The binder covers a helical patch on N-alpha-acetyltransferase 20 from jawed vertebrates, a surface of mostly nonpolar side chains with a few polar ones among them.

Target sequence: MTSLRAFTCDDLFRFNNMCPQYGIPFYLQYLAHWPEYFIVAEAPGGELMGYIMGKAEGSVAREEWHGHVTALSVAPEFRRLGLAAKLMELLEEISEKKGGFFVDLFVRVSNQVAVNMYKQLGYSVYRTVLEYYSASNGEPDEDAYDMRKALSRDSEKKSIIPLPHPVRPEDIE

The starting design is a helical minibinder of 81 residues: SLAEEMRRLLARNPSAEEQIAAARAFEARARTSEDRLEARRFILWGQLRLLRAGDPEFIEHAEELVRIFQELEERERKARQ

In silico complex, binder last:
């Protein structure tokens, strides 16, 4: 039976295939400021199966207070178990409890598998963010979709009405 | 080297207390500012293992540790100019 629990500083020692996405200082900032949004899935033998890392941000006054998924990762040998959906559900529940209006995330426009997964979880494309993902090796930068799912506080679903024009990364909050 | 000694210690998966004690002993022997920063990094990391995430002391130590990572990265970048 999979165990879902708070991510700890000790888990940074145990990451082999999960931590390389970001440097240790990046993870430390999330542990320091949004520990409740940092959840690890652990197998009965103690192996790390996956994690989700996020934050709460945005203006309450402008009805932009929301949860944000910064990272979601599931180890290859533990895929096809519905773990990604479960981790997303936990972050959405935390965002509901904190009074958020929506949850959002960014995903590469070319990653149609992930885009379709998020749509099945109730997310929709709110806008396109031009050149959000930096390329290496001289390749062009890649656009992101900004995908959103309205929470119960946004009863009229105003937060997910799509914008007609792409934006640049420096123009988003 | 001091960095090698620390790597060997961490490979044994020590307790937070063992890590802190060893890193303080290494700090006392450090001869360069880089070695002192390395020792300080492992002391702070060990202290974070004993603290509750989100508490004021955890935040203070985590922010200091992030600054040390940034300083070491900056020194490496300058060394390659």
């Amino acid at each position: 039976m999979t165990s879902l629990r708070a991510f700890t500083c000790d888990d940074l020692f145990r990451f082999n295939n999960m931590c390389p996405q970001y440097g240790i200082p990046f993870y430390l900032q999330y542990l320091a400021h949004w520990p409740e949004y940092f959840i690890v899935a652990e197998a009965p033998g103690g192996e790390l199966m996956g994690y989700i890392m996020g934050k709460a941000e945005g203006s309450v006054a402008r009805e932009e207070w929301h949860g944000h998924v910064t990272a979601l990762s599931v180890a290859p040998e533990f895929r096809r178990l519905g773990l990604a959906a479960k981790l997303m559900e936990l972050l959405e529940e935390i965002s509901e409890k904190k009074g958020g209006f929506f949850v959002d995330l960014f995903v590469r426009v070319s990653n149609q598998v992930a885009v379709n997964m998020y749509k099945q979880l109730g997310y929709s494309v709110y806008r396109t963010v031009l050149e959000y993902y930096s390329a290496s090796n001289g390749e062009p930068d890649e656009d992101a979709y900004d995908m959103r799912k309205a929470l119960s506080r946004d009863s009229e679903k105003k937060s997910i009405i799509p914008l007609p024009h792409p934006v640049r990364p420096e123009d988003i909050e | 080297s001091l960095a090698e000694e620390m790597r060997r210690l961490l490979a044994r998966n020590p307790s937070a207390e063992e890590q802190i004690a060893a890193a303080r002993a290494f700090e006392a022997r450090a001869r360069t500012s880089e070695d002192r920063l390395e020792a300080r990094r492992f002391i702070l990391w060990g202290q974070l293992r004993l603290l509750r995430a989100g508490d004021p002391e955890f935040i203070e130590h985590a922010e200091e540790l992030v600054r040390i990572f940034q300083e070491l990265e900056e020194r490496e970048r300058k060394a390659r100019q």

All structures and binding outcomes here are computed predictions, not measurements. Each step mutates the binder and is compared with the reference, the best design so far.

What happens when the starting design receives Gly54Tyr and Phe58Ile? Gly54, in a loop, grazes target Leu31, Ala32 and Pro35, while Phe58, in helix 4, rests against Leu31 and Ala32. The predicted effect is strongly negative. The variant has no reliable placement on the target, so contacts cannot explain the result, though tyrosine may be too bulky for this loop.

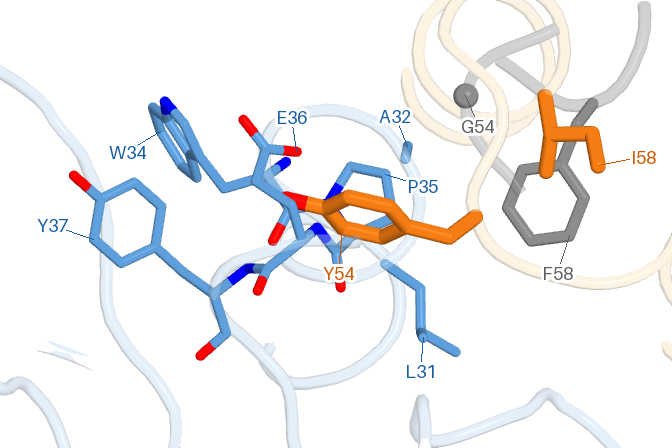
Gly54Tyr and Phe58Ile, overlaid on the earlier pose near target Leu31, Ala32 and Pro35, with old side chains gray, new ones orange and target residues blue. Only one of the repeated predictions is pictured each time, with dashes for its possible hydrogen bonds; a bond that most other predictions lack is treated as absent in the text.

Val66, in helix 4, lies against target Pro25, Leu28 and Gln29. How does Val66Ile compare? It scores above the reference and replaces it. Isoleucine keeps the same partners, and its extra carbon probably fills the space more fully. Elsewhere, binder Pro14 gains contact with target Phe13, and binder Arg49 nestles against target Asp10.

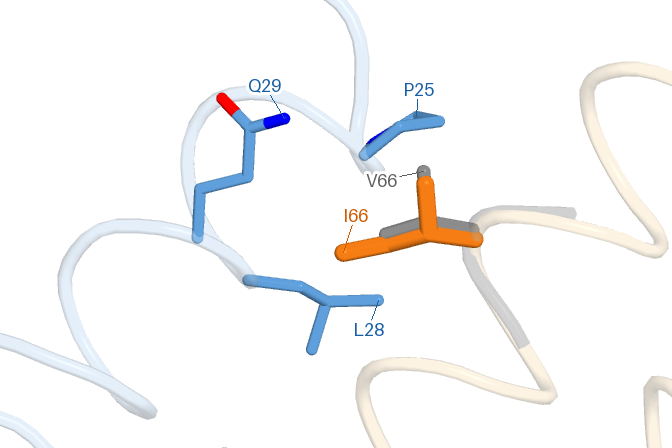
Val66Ile beside target Pro25, Leu28 and Gln29.

How does the design respond to Ala53Val with Phe58Met? The loop residue Ala53 brushes target Leu31 and Pro35, and Phe58 now spans target Cys9, Leu31 and Ala32. The pair is disfavored by the calculation. Val53 meets Pro35, but Met58 retains only Leu31. A flexible chain may cover this patch less well than a flat ring, although either mutation could be responsible.

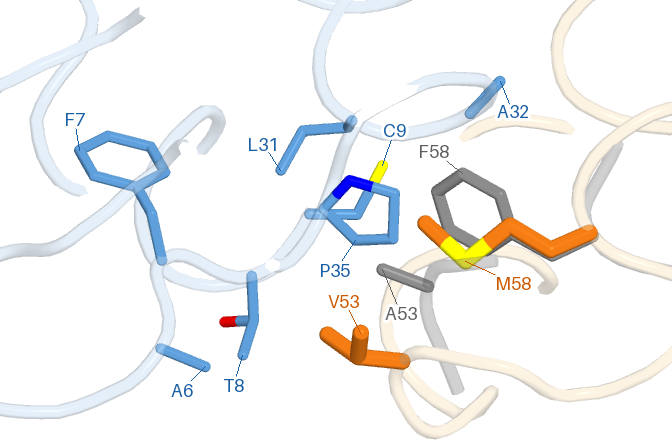
Ala53Val and Phe58Met near target Cys9, Leu31, Ala32 and Pro35.

Trp45, in helix 3, contacts target Phe13 and Ile24, while Asp55, in the loop, has no lasting partner on the target. What do Trp45Phe and Asp55Ser do together? They are predicted to be beneficial, and both enter the reference. Phe45 sits against target Cys9, Leu12 and Phe13, Ser55 stays free of the target, and binder Gly54 gains a backbone-to-backbone hydrogen bond with target Leu31. The smaller ring may fit better, or serine may let the loop settle; the pairing leaves this open.

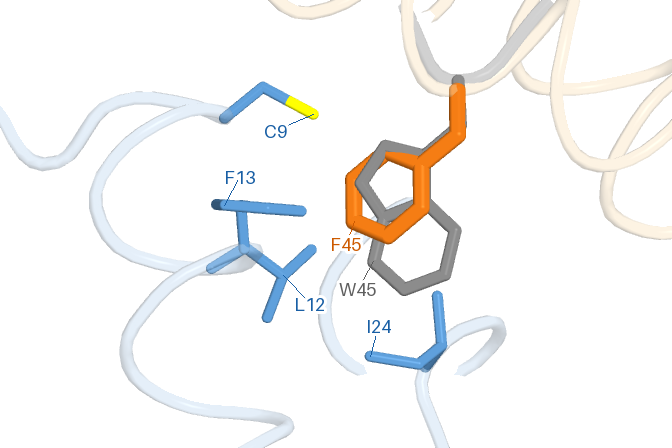
Trp45Phe among target Cys9, Leu12, Phe13 and Ile24.

What follows from Leu48Val and Phe69His? Leu48, in helix 3, touches target Cys9, and Phe69, in helix 4, covers target Ile24 and Pro25. This variant scores below the reference. Val48 only skims Cys9 and target Leu28, and His69 keeps Pro25 alone. Binder Phe45 picks up Ile24, but binder Ile66 loses Leu28. A shorter side chain and a more polar ring could each loosen the nonpolar packing.

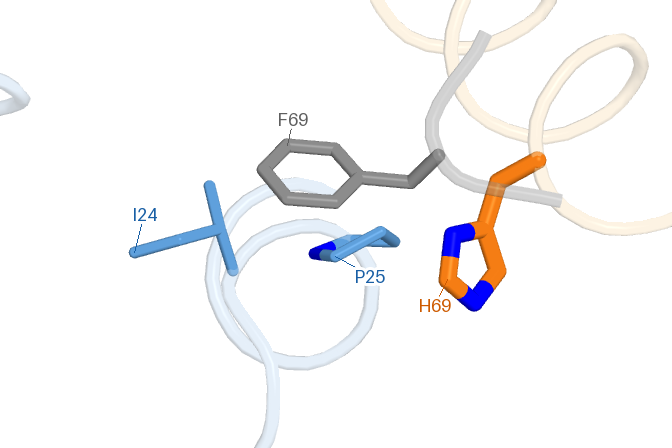
Phe69His beside target Ile24 and Pro25.

Phe58 lies across target Cys9, Leu31 and Ala32, and Phe69 across target Ile24 and Pro25. What is the effect of Phe58Leu with Phe69Leu? The calculation strongly disfavors it. Leu58 holds only Ala32 and Leu69 only Pro25, while binder Phe45 and Arg49 lose Cys9 and binder Ala53 loses Leu31. Leucine is also nonpolar, so ring size or shape probably matters at one or both positions.

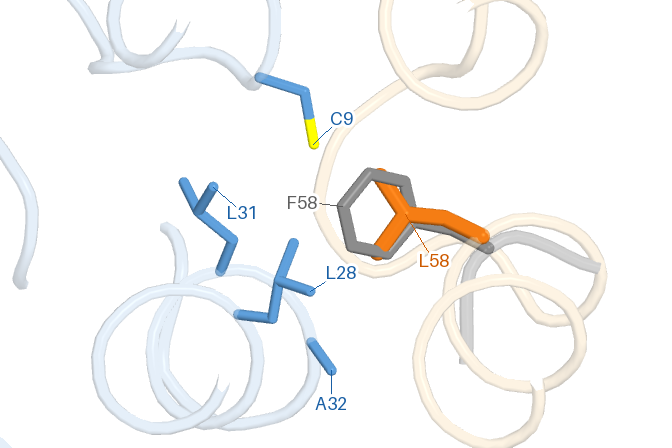
Phe58Leu near target Cys9, Leu28, Leu31 and Ala32.

How does Ile66Trp fare, given that Ile66 touches target Pro25, Leu28 and Gln29? It is predicted to be neutral, and the reference keeps isoleucine. Trp66 trades Leu28 for target Phe26, and binder Glu63 hydrogen-bonds to target His33. Binder Leu48 shifts from target Cys9 to Leu28, and target Ile24 passes from binder Phe69 to Phe45. The gains and losses appear to cancel.

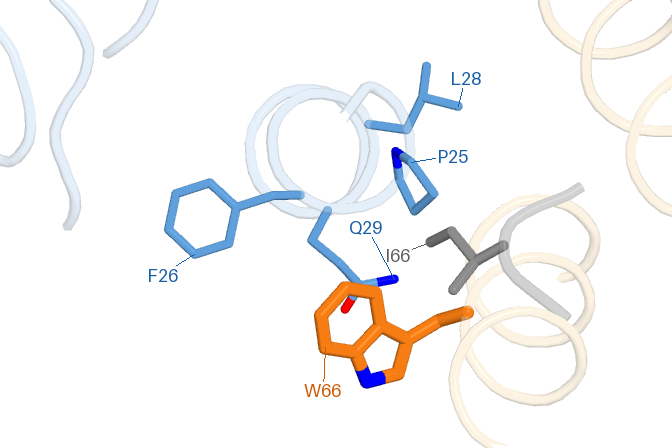
Ile66Trp with target Pro25, Phe26, Leu28 and Gln29.

Phe45 contacts target Cys9, Leu12 and Phe13, and Gly54 makes its backbone hydrogen bond with target Leu31. Where do Phe45Gln and Gly54Ile leave the design? It scores far below the reference. Gln45 keeps only Phe13, and Ile54 touches target Pro35 but lacks the hydrogen bond. Binder Leu10, Arg49 and Ala53 also lose contacts. A polar amide on a nonpolar patch and a branched residue in place of glycine are both plausible causes.

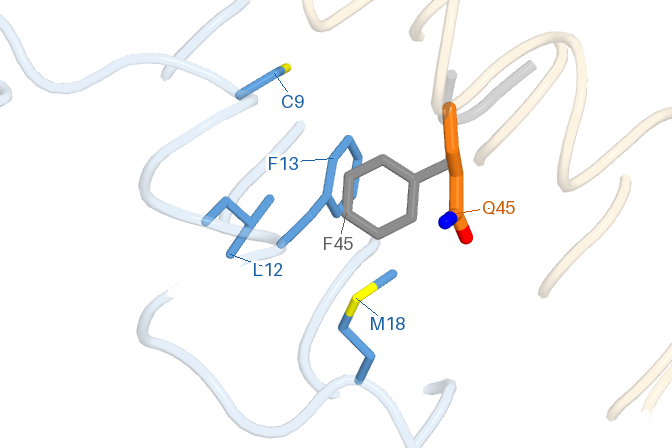
Phe45Gln near target Cys9, Leu12, Phe13 and Met18.

What comes of Phe58Ala with Ala62Ser? Phe58 covers target Cys9, Leu31 and Ala32, and Ala62, a turn further along helix 4, lightly touches Ala32. The pair is predicted to be strongly deleterious. Ala58 makes no sustained contact, and Ser62 merely brushes target Leu28 and Ala32. Binder Ala53 slides from Leu31 to target Pro35, and binder Gly54 loses its hydrogen bond. The ring may help seat the neighboring loop, though serine's share is unknown.

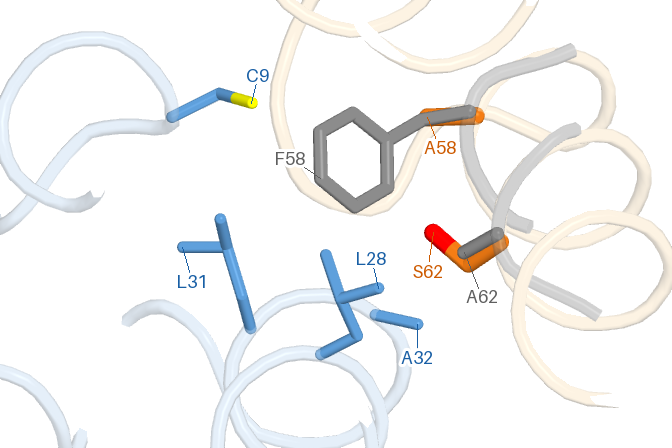
Phe58Ala and Ala62Ser near target Cys9, Leu28, Leu31 and Ala32.

Glu63, in helix 4, makes only glancing contact with target His33 in the reference. What does Glu63Asp do? The predicted effect is negligible, and the reference stands. The shorter Asp63 has no consistent target partner, but there was probably little to lose.

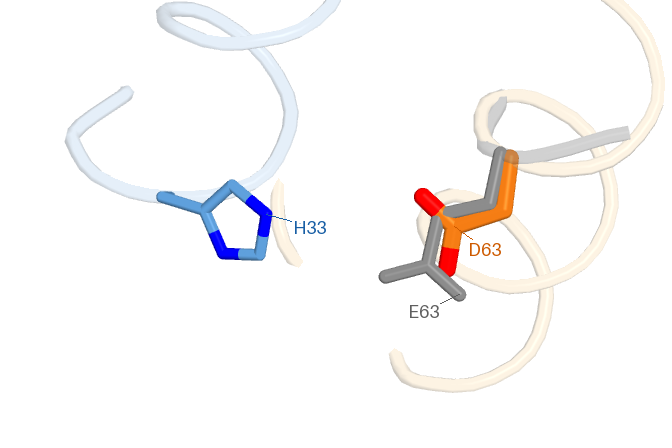
Glu63Asp near target His33.

Leu48 rests on target Cys9. How does Leu48Met score? It comes out below the reference. Met48 still reaches Cys9, while binder Ala53 loses target Leu31. The contacts explain little, though leucine's branched shape may fit better than a flexible chain.

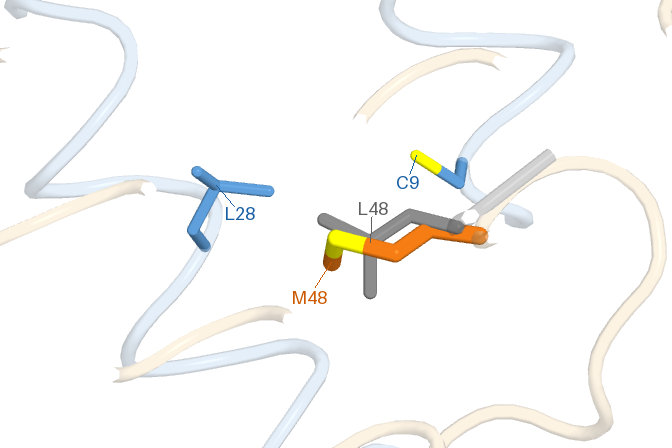
Leu48Met beside target Cys9 and Leu28.

What is the result of Arg49Gln? Arg49, in helix 3, forms a salt bridge with target Asp10 and also lies along target Cys9 and Phe13. The predicted effect is negative and large. Gln49 only grazes Asp10, binder Ala53 moves from target Leu31 to Pro35, and the hydrogen bond from binder Gly54 disappears. Shorter and uncharged, glutamine apparently replaces neither arginine's charge pairing nor its packing.

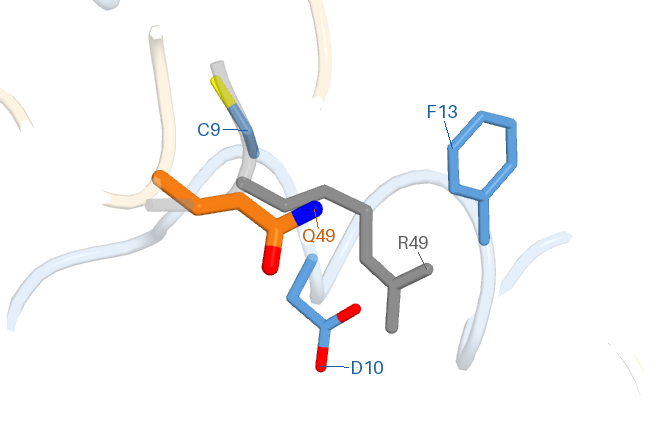
Arg49Gln near target Cys9, Asp10 and Phe13.

What if Glu63Asp and Ile66Trp are made together? In the reference, Glu63 skims target His33, and Ile66 meets target Pro25, Leu28 and Gln29. The combination is favored by the calculation and becomes the reference, although each mutation alone is neutral. Trp66 contacts Pro25, Gln29 and target Phe26, while Asp63 hydrogen-bonds to Gln29 and His33. Binder Phe45 and Leu48 leave target Cys9 for Leu28, and Phe45 takes over target Ile24 from binder Phe69. Tryptophan may shift the binder so that the shorter acid lines up with its partners.

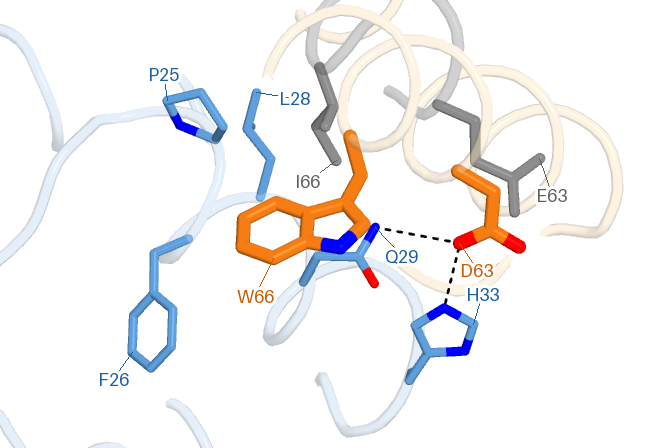
Glu63Asp and Ile66Trp with target Pro25, Phe26, Leu28, Gln29 and His33.

Trp66 now lies against target Pro25, Phe26 and Gln29. How does Trp66Val, which restores the starting residue, compare? It scores far below the reference. Val66 keeps only Pro25, and both Asp63 and the Ala62 backbone of the binder lose hydrogen bonds to Gln29. Binder Phe45 returns from target Leu28 to Cys9, and binder Phe69 regains target Ile24. Valine seems too small to sustain the arrangement that suits Asp63.

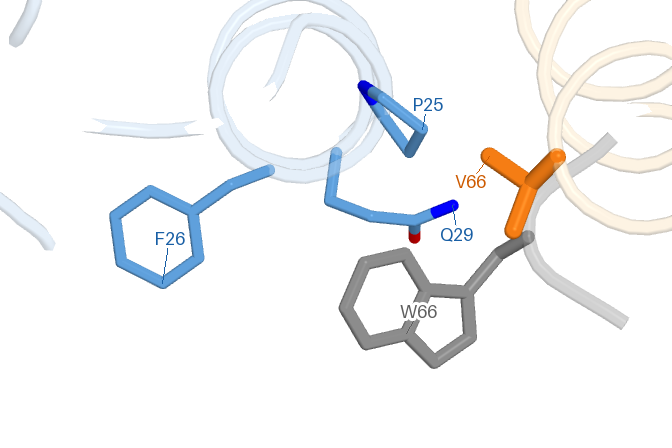
Trp66Val beside target Pro25, Phe26 and Gln29.

What do Ala53Asn and Phe58Leu bring? Ala53 touches target Leu31, which Phe58 also contacts along with target Cys9 and Ala32. They are heavily disfavored by the calculation. The binder's position becomes uncertain, leaving no contacts to interpret. Losing the ring is a likely factor, but so is placing polar asparagine beside Leu31.

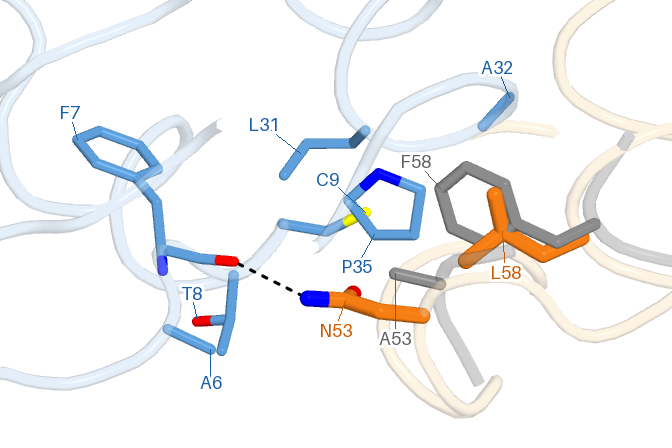
Ala53Asn and Phe58Leu near target Cys9, Leu31, Ala32 and Pro35.

Arg49 pairs with target Asp10 and touches target Cys9 and Phe13, while Phe69 rests on target Pro25. What is the outcome of Arg49Val with Phe69Leu? The prediction is strongly deleterious, and no dependable binding arrangement emerges. Valine cannot form the salt bridge, which may suffice as an explanation given the result for Arg49Gln, though Leu69 could contribute.

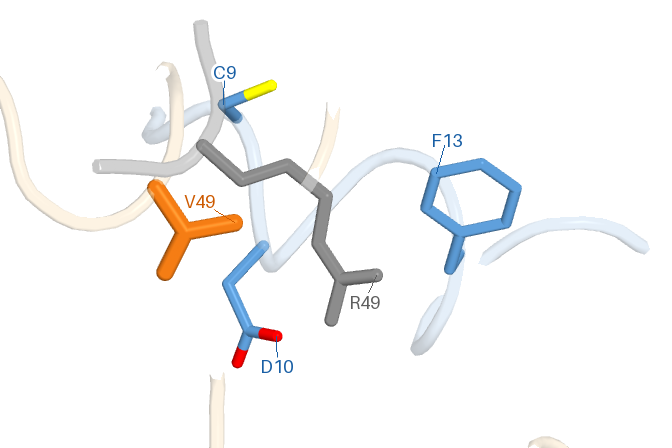
Arg49Val near target Cys9, Asp10 and Phe13.

Leu48 now leans on target Leu28. What does Leu48Tyr change? Its predicted effect is strongly negative. Tyr48 reaches both Leu28 and target Cys9, but binder Leu65, in helix 4, loses Leu28. The larger ring may crowd its neighbors or bury its hydroxyl poorly, so an added contact need not mean a better fit.

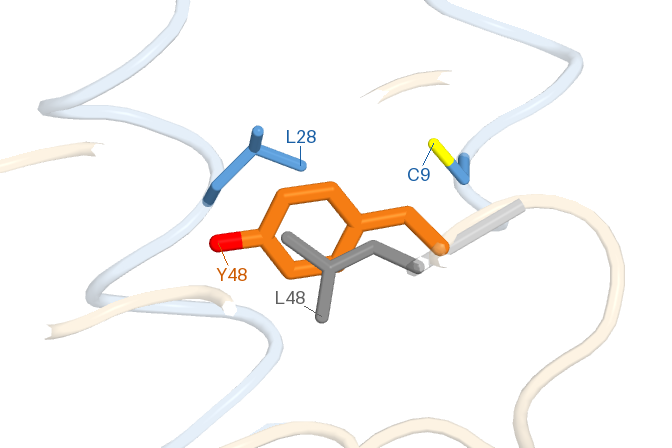
Leu48Tyr beside target Cys9 and Leu28.

The best design overall carries Trp45Phe, Asp55Ser, Glu63Asp and Val66Trp. It scores far above the start, and its interface is predicted with confidence.

Final sequence: SLAEEMRRLLARNPSAEEQIAAARAFEARARTSEDRLEARRFILFGQLRLLRAGSPEFIEHADELWRIFQELEERERKARQ

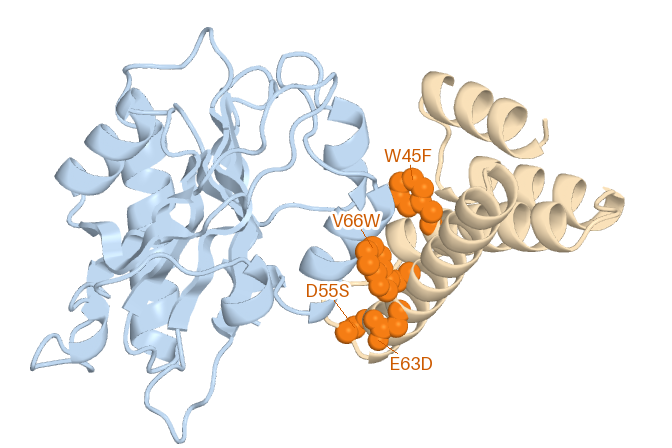
The whole final complex, with the target pale blue, the binder pale orange and side chains that differ from the start as orange spheres.

For this target, the predictions favor a nonpolar, largely aromatic face with specific polar anchors. On binder helix 3, they favor Phe45 against target Leu12, Phe13, Ile24 and Leu28, a medium-sized Leu48 beside it, and the long, positive Arg49 at target Asp10. On helix 4, they favor Phe58 over target Cys9, Leu31 and Ala32, and Phe69 on target Pro25. Trp66 and Asp63 are favored as a pair, the ring covering target Pro25, Phe26 and Gln29 while the acid hydrogen-bonds to Gln29 and His33. The binder's loop does best with small Ala53 and Gly54 close to target Leu31.

The clearest things to avoid, each predicted to be deleterious alone, are glutamine at binder position 49, methionine or tyrosine at 48, and valine at 66 alongside Asp63. Larger residues at 53 or 54, glutamine at 45 and replacements for Phe58 or Phe69 are also disfavored, though that evidence comes only from paired mutations.